The target is the XisI protein from Cyanobacteriota.

Target sequence: MDSLERYKQIVMDLLNDYANIPIANEIDIHNEVLFDNTHNRYILLSLGWSKGQRIHHIVMHIDIIDGQVWIQANNTDRLIAEELVEIGIPAKDIVLGLQSPEVRPHTGYGDSHASQQHTPLSA

Starting nanobody (VHH) sequence: EVQLVESGGRLVRTGGSLRLSCAASGRTSSIFGTGWFRQAPGKEREVVAAIGPRFGLTWHADFVKGRFTISRDNAKNTVYLQMNSLKPEDTAVYYCAARLRAGDIDDMDYWGQGTQVTVSS

The two are predicted to dock like this:
């Protein structure tokens, strides 16, 4: 089994597991997953109404790009990158998309394959 | 050190069910990840399922998805593999394995002795 298929299954399972967690005291709010397996885009949304206010926001946004798992948004208190490492995705295959490109080399996770194609500045 | 002991493997008929257990002992607090692997005669060992230590995130290989379920009982330091709808192709020695650090799913530090599962037609 290639790593792309394993990474897709892990990401979809992660988002589905979060989507099935009940939202306490909010009967008019629900979670919804949106999976695009053609472009490998995976989104968990929270939708509804609470106390007269519209609720509509991204809870998690994960992409798979060039064999790397990109954490684009994480609006939870969960340590998603650490969970992915614990299930056996190497740190080099996890990119913290929610961090700036200048920060990523210092996180212990991977950098994008596209950024690795840039010519270094002359000394 | 960590020691892993599998149990529960036996002969079952096609369509049957079986639960494997992996009891961990020693420095179990050092375990970073746990998985089930299998190896049929003359074939390479392959990952079957994995489970993370904190939030119970699981992964199952496509060839067992919907049929096998990995789970954990932290009080007993035991990881299980519930095997349903067994097929002759599931015949193999099943191993549990533990990883002590971040790494690829295949980078396991400790292995059990294995337990034989045989599925007859």
């Amino acid at each position: 089994m290639d790593s792309l298929e394993r990474y897709k299954q892990i990401v979809m399972d992660l988002l589905n597991d979060y989507a099935n967690i009940p939202i306490a005291n909010e009967i008019d709010i629900h979670n919804e997953v949106l999976f695009d397996n053609t472009h490998n885009r995976y989104i968990l949304l929270s939708l509804g109404w609470s106390k007269g206010q519209r609720i509509h926001h991204i809870v998690m946004h994960i992409d798979i790009i060039d064999g790397q798992v990109w954490i684009q948004a994480n609006n939870t208190d969960r340590l998603i990158a650490e969970e992915l490492v614990e299930i056996g995705i190497p740190a080099k295959d996890i990119v913290l998309g929610l961090q700036s490109p200048e920060v990523r080399p210092h996180t212990g996770y991977g950098d994008s394959h596209a950024s690795q194609q840039h010519t270094p500045l002359s000394a | 050190e960590v020691q892993l002991v599998e149990s529960g493997g036996r002969l079952v008929r096609t369509g049957g069910s079986l639960r494997l257990s992996c009891a961990a002992s020693g420095r179990t607090s050092s375990i970073f990840g746990t998985g089930w692997f299998r190896q049929a005669p003359g074939k390479e060992r392959e990952v079957v399922a994995a489970i993370g230590p904190r939030f119970g995130l699981t992964w199952h290989a496509d060839f067992v998805k919907g049929r096998f379920t990995i789970s954990r009982d932290n009080a007993k330091n035991t990881v299980y593999l519930q095997m349903n709808s067994l097929k002759p192709e599931d015949t193999a020695v099943y191993y549990c394995a533990a990883r002590l650090r971040a790494g690829d799913i295949d980078d396991m530090d400790y292995w059990g002795q294995g337990t034989q599962v045989t599925v007859s037609s």

All structures and outcomes here reflect how a predictive model sees the interface, and none comes from an experiment.

The first mutant carries Phe55→Ser in the binder's CDR2, where the phenylalanine ring rests against target Arg78 and Glu83. Predicted binding is stronger, and the mutant becomes the baseline, the design on which further mutations are made and judged. Serine still touches Glu83 and hydrogen-bonds to target Glu86 through its side chain and backbone, while binder Arg54 settles against Glu86 and loses a salt bridge to target Glu82. A small hydrogen-bond donor probably suits this acidic patch better than an aromatic ring.

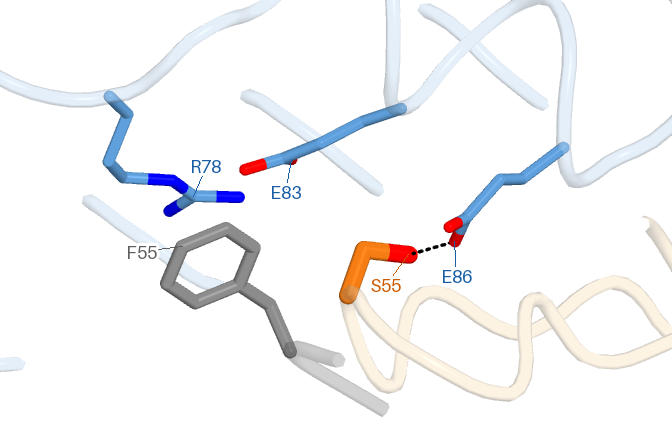
Phe55→Ser, with the old side chain in gray, the new one in orange, and target Arg78, Glu83 and Glu86 in blue. The close-ups each come from a single predicted structure, whose polar contacts are dashed; the discussion ignores those that don't recur across predictions.

Asp104→Tyr replaces a CDR3 residue that forms a salt bridge with target Arg6 and lies against target Pro90. This mutant scores far below the baseline, so aspartate stays. The model cannot place the binder reliably, perhaps because tyrosine both removes the charge pairing and adds bulk.

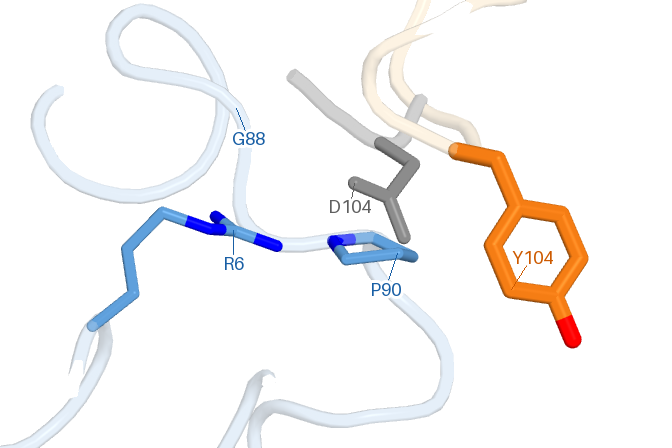
Asp104→Tyr overlaid on the baseline pose, with target Arg6, Gly88 and Pro90.

In CDR1, Phe32→Leu removes a ring that contacts target Val85 and Glu86. Predicted binding is improved, and the mutation joins Ser55 in the baseline. Leucine only grazes Glu86, so new contacts do not explain the gain; the ring may have crowded the end of this target helix.

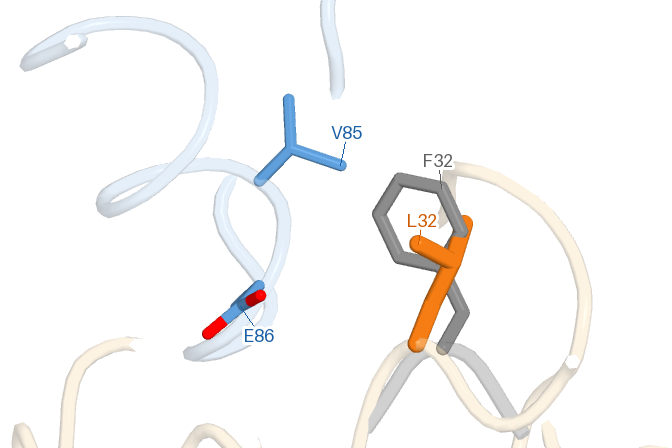
Phe32→Leu beside target Val85 and Glu86.

Leu32→Gln then puts a polar side chain in place of the leucine that skims target Glu86. Predicted binding is essentially unchanged, and leucine is retained. Glutamine makes the same marginal contact, suggesting that polarity matters little here.

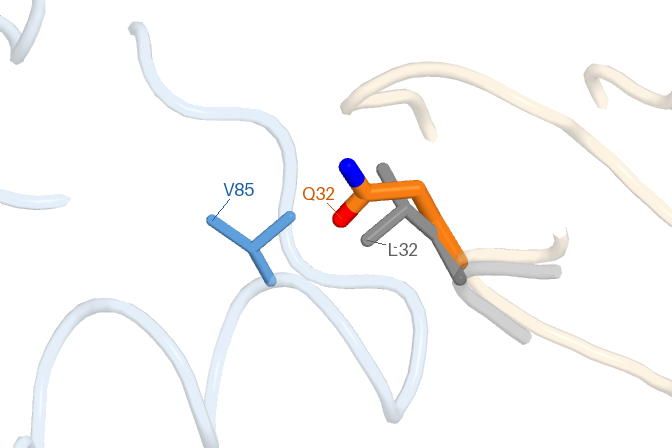
Leu32→Gln, shown with target Val85.

Leu57→Ile alters a CDR2 side chain nestled among target Leu14, Glu83 and Ile87. The mutant scores about level with the baseline and is not adopted. Isoleucine keeps Glu83 and Ile87 but no longer reaches Leu14. Elsewhere, binder Trp59 and the backbone of binder His60 pick up target Gln9, and binder Ile105 meets target Gly88. An aliphatic residue of the same size appears to be an adequate substitute.

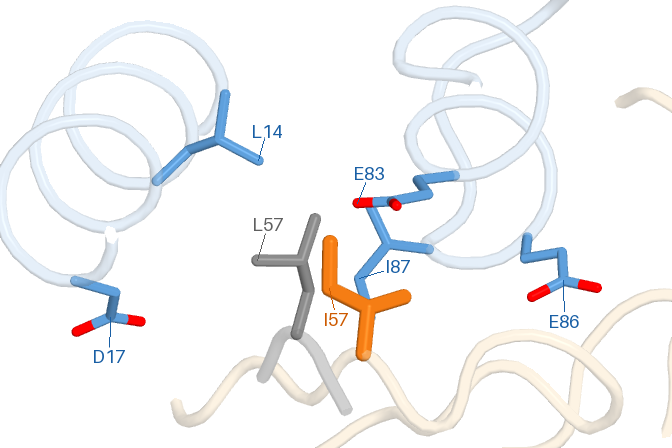
Leu57→Ile among target Leu14, Asp17, Glu83, Glu86 and Ile87.

Ser55→Val exchanges the serine that touches target Glu83 and hydrogen-bonds to target Glu86. By the model, this mutant is far less likely to bind, and serine remains. No dependable binding arrangement emerges. Valine lacks the hydroxyl, but so does the larger phenylalanine of the starting design, so branching close to the backbone may be an added problem.

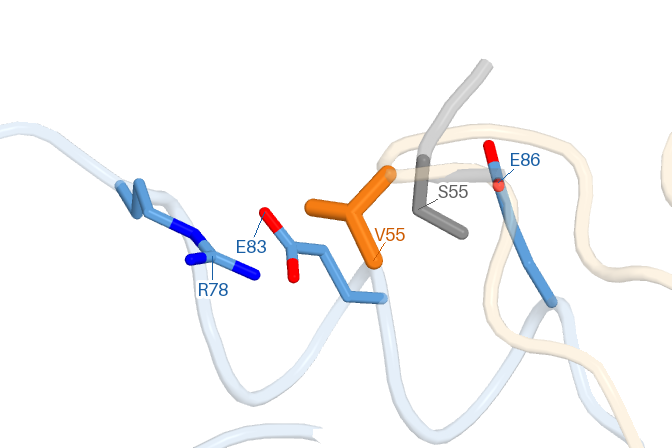
Ser55→Val overlaid on the baseline pose, with target Arg78, Glu83 and Glu86.

At the neighbouring CDR2 position, Arg54→Leu replaces a residue that holds target Glu86 by a salt bridge and a backbone hydrogen bond. Predicted binding is much weaker, and the baseline keeps arginine. The model finds no convincing placement for the mutant. A hydrophobic side chain is plausibly a poor replacement for a positive one beside the target's glutamates.

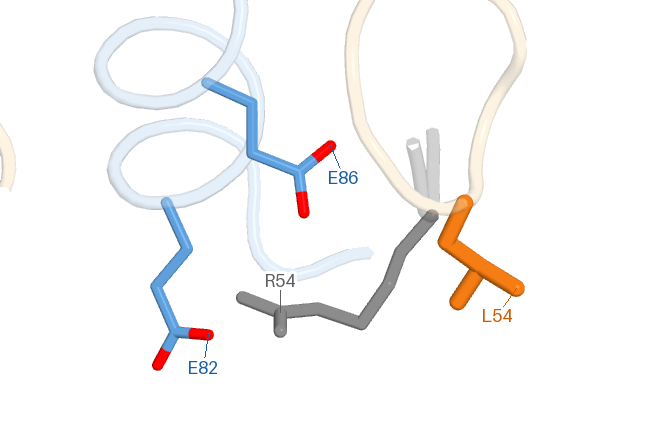
Arg54→Leu overlaid on the baseline pose, with target Glu82 and Glu86.

Thr58→Tyr enlarges a CDR2 residue that only brushes target Asp13 and Ile87. The mutant scores below the baseline and is set aside. Tyrosine retains just a faint contact with Ile87, a difference too small to explain the decline clearly.

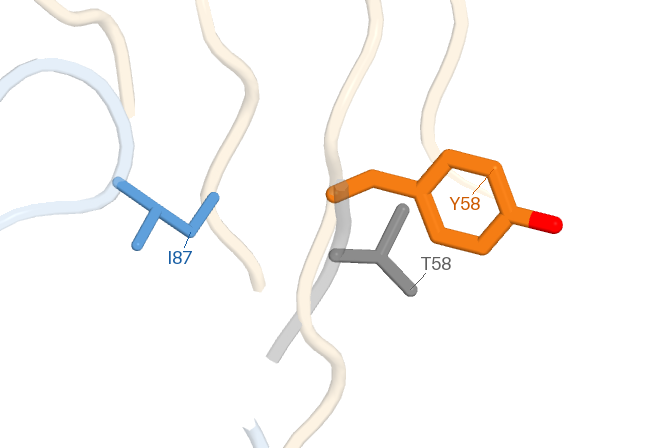
Thr58→Tyr near target Ile87.

Pro53→Ala changes the CDR2 proline that sits against target Glu86. The mutant is predicted to bind more tightly, so Ala53 is carried forward with Leu32 and Ser55. The alanine backbone hydrogen-bonds to Glu86, and binder Trp59 gains contact with target Gln9. Proline has no backbone NH, and supplying that donor is the likely source of the benefit.

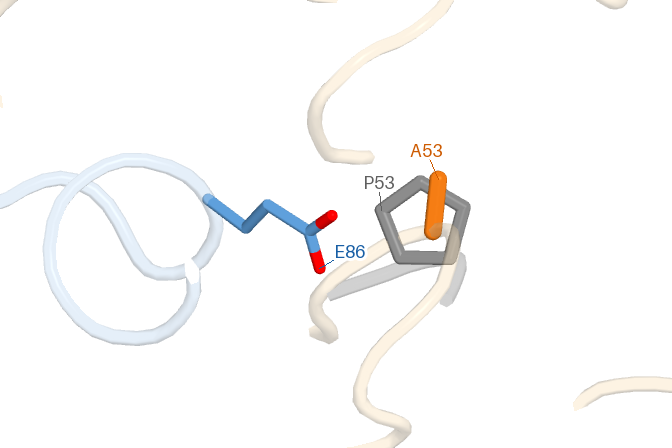
Pro53→Ala beside target Glu86.

Asp106→Asn neutralizes a CDR3 residue that has no persistent contact with the target. Predicted binding is reduced, and aspartate is kept. Asparagine does not engage the target either, although binder Asp62, Lys65 and Ile105 gain contacts with target Gln9, Asp13 and Gly88, respectively. These changes do not account for the result; the charge may help to shape the loop.

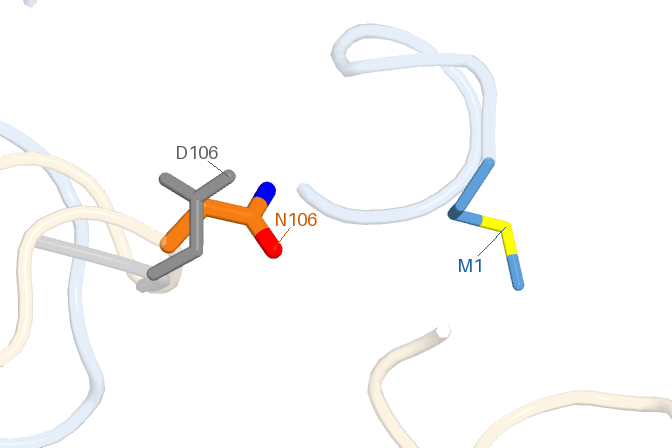
Asp106→Asn, shown with target Met1.

Leu57→Ser puts a small polar residue where leucine meets target Leu14, Glu83 and Ile87. This mutant is predicted to bind far more weakly and is discarded. Serine hydrogen-bonds to Glu83 and still touches Ile87, but the binder shifts, losing the bond from its Ala53 to target Glu86 and the contact of its Asp104 with target Pro90. Leucine's nonpolar bulk probably helps to seat the whole interface.

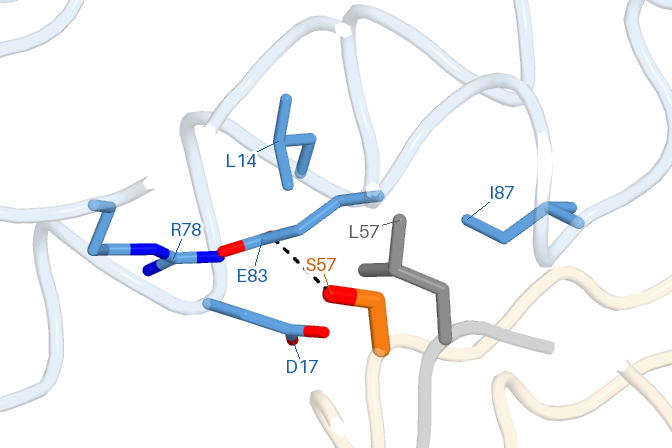
Leu57→Ser among target Leu14, Asp17, Arg78, Glu83 and Ile87.

In CDR3, Arg99→Ala truncates a side chain that hydrogen-bonds to the backbone of target Val85 and Glu86. Predicted binding is greatly reduced, so arginine stays. Alanine makes no lasting contact, and binder Ala53, Leu57 and Trp59 lose their links to target Glu86, Leu14 and Ile87, respectively. New contacts from binder Ala50, Lys65 and Ala102 do not compensate. Arginine likely anchors the binder by capping exposed carbonyls at the end of the target helix.

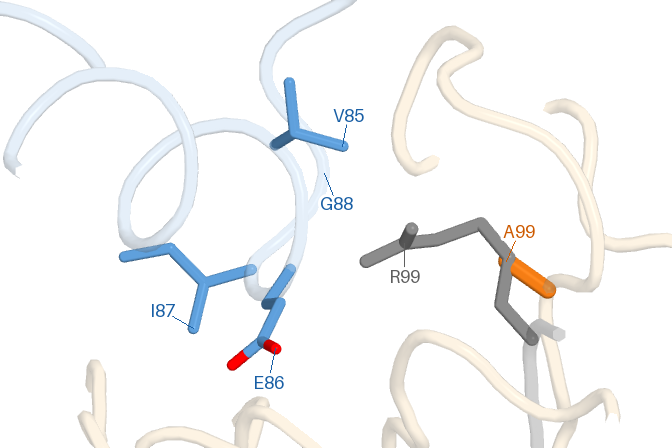
Arg99→Ala with target Val85, Glu86, Ile87 and Gly88.

Leu57→Arg brings a positive charge to the site that leucine fills between target Leu14, Glu83 and Ile87. The model rates the mutant less likely to bind, and the baseline stands. Arginine keeps Leu14 and forms salt bridges with target Asp17 and Glu83, but loses Ile87. Its long aliphatic stem and charge pairing seem to make up only partly for leucine's nonpolar fit.

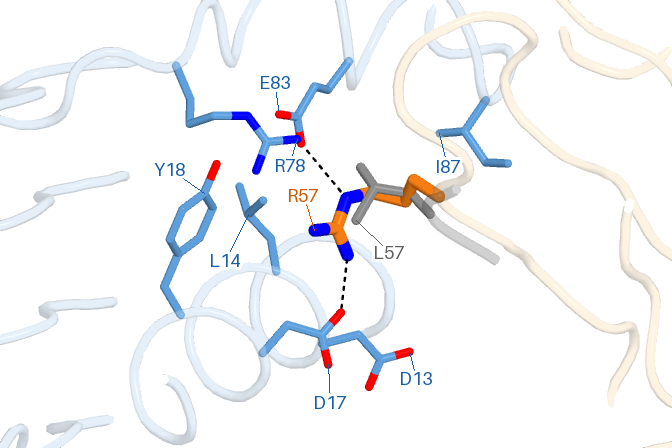
Leu57→Arg among target Asp13, Leu14, Asp17, Tyr18, Arg78, Glu83 and Ile87.

Leu57→His substitutes a polar ring for the same leucine, again in contact with target Leu14, Glu83 and Ile87. The mutant scores far below the baseline and is not kept. Histidine retains those partners, reaches target Asp17 and Tyr18, and hydrogen-bonds to Asp17 and Glu83. However, binder Ala53 loses its bond to target Glu86, and binder Trp59 leaves target Ile87. Accommodating the rigid ring may therefore disturb more valuable interactions nearby.

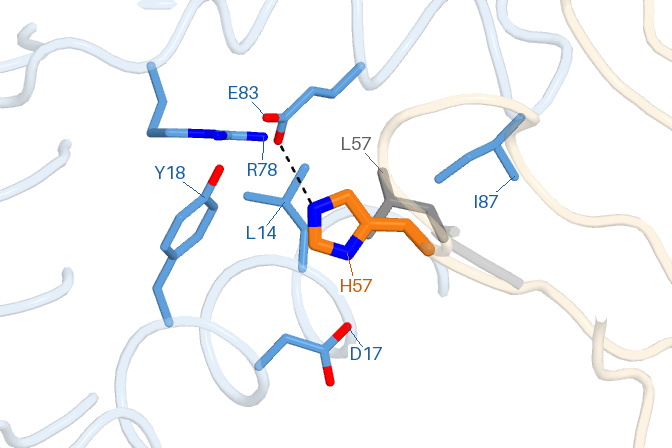
Leu57→His among target Leu14, Asp17, Tyr18, Arg78, Glu83 and Ile87.

Asp104→Gln places a neutral amide where aspartate pairs with target Arg6 and touches target Pro90. Predicted binding is weaker, and aspartate is retained. Glutamine stays against Pro90 and hydrogen-bonds to target Arg6 and Tyr7. Such bonds apparently cannot replace the salt bridge, though glutamine is tolerated better than tyrosine.

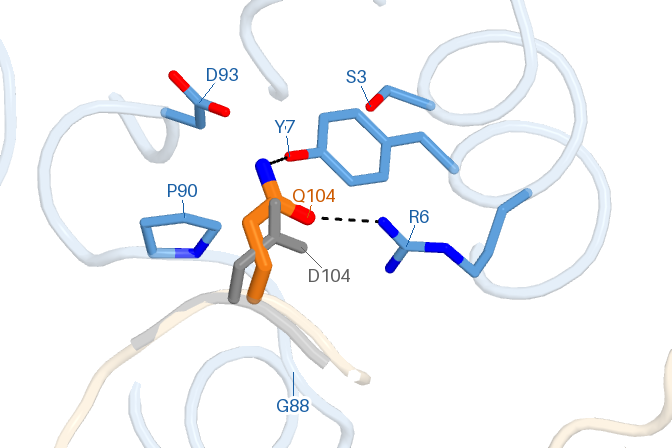
Asp104→Gln with target Ser3, Arg6, Tyr7, Gly88, Pro90 and Asp93.

The best design of the series combines Phe32→Leu, Pro53→Ala and Phe55→Ser. It scores far above the starting nanobody, and its interface is predicted with confidence.

Final sequence: EVQLVESGGRLVRTGGSLRLSCAASGRTSSILGTGWFRQAPGKEREVVAAIGARSGLTWHADFVKGRFTISRDNAKNTVYLQMNSLKPEDTAVYYCAARLRAGDIDDMDYWGQGTQVTVSS

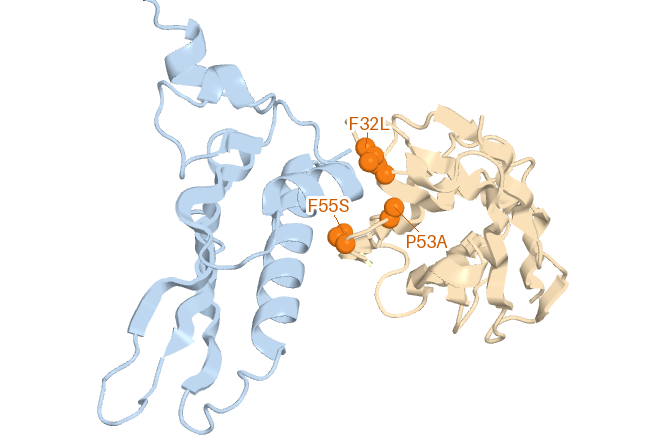
The whole final complex, with the target in pale blue, the binder in pale orange and the side chains that differ from the start as orange spheres.

Against XisI, the predictions favor a binder that surrounds target Glu86 with hydrogen-bond donors. Binder positions 53 to 55 do this through their backbones, and fare best with alanine rather than proline at 53, arginine at 54 and serine at 55, whose hydroxyl also bonds. Arginine is strongly preferred to leucine at 54, although its salt bridge is absent from the final model. In CDR3, the predictions favor Arg99 to reach the backbone of target Val85 and Glu86, and a negative Asp104 opposite target Arg6.

Binder position 57 is best served by a medium aliphatic side chain, leucine or isoleucine, against target Glu83 and Ile87, while position 32 does well with leucine or glutamine in place of phenylalanine. Binder Trp59 lies across target Arg6, Gln9, Ile10 and Ile87, and binder Ile105 touches target Met1 and Arg6 and pairs with the backbone of target Gly88, but neither is varied here.

The predictions disfavor valine at binder position 55, tyrosine at 58, polar or charged residues at 57, and the tested mutations that remove charge at 54, 99, 104 or 106. Added local contacts are no guarantee of stronger predicted binding, especially when they come at the expense of the hydrogen bonds around target Glu86.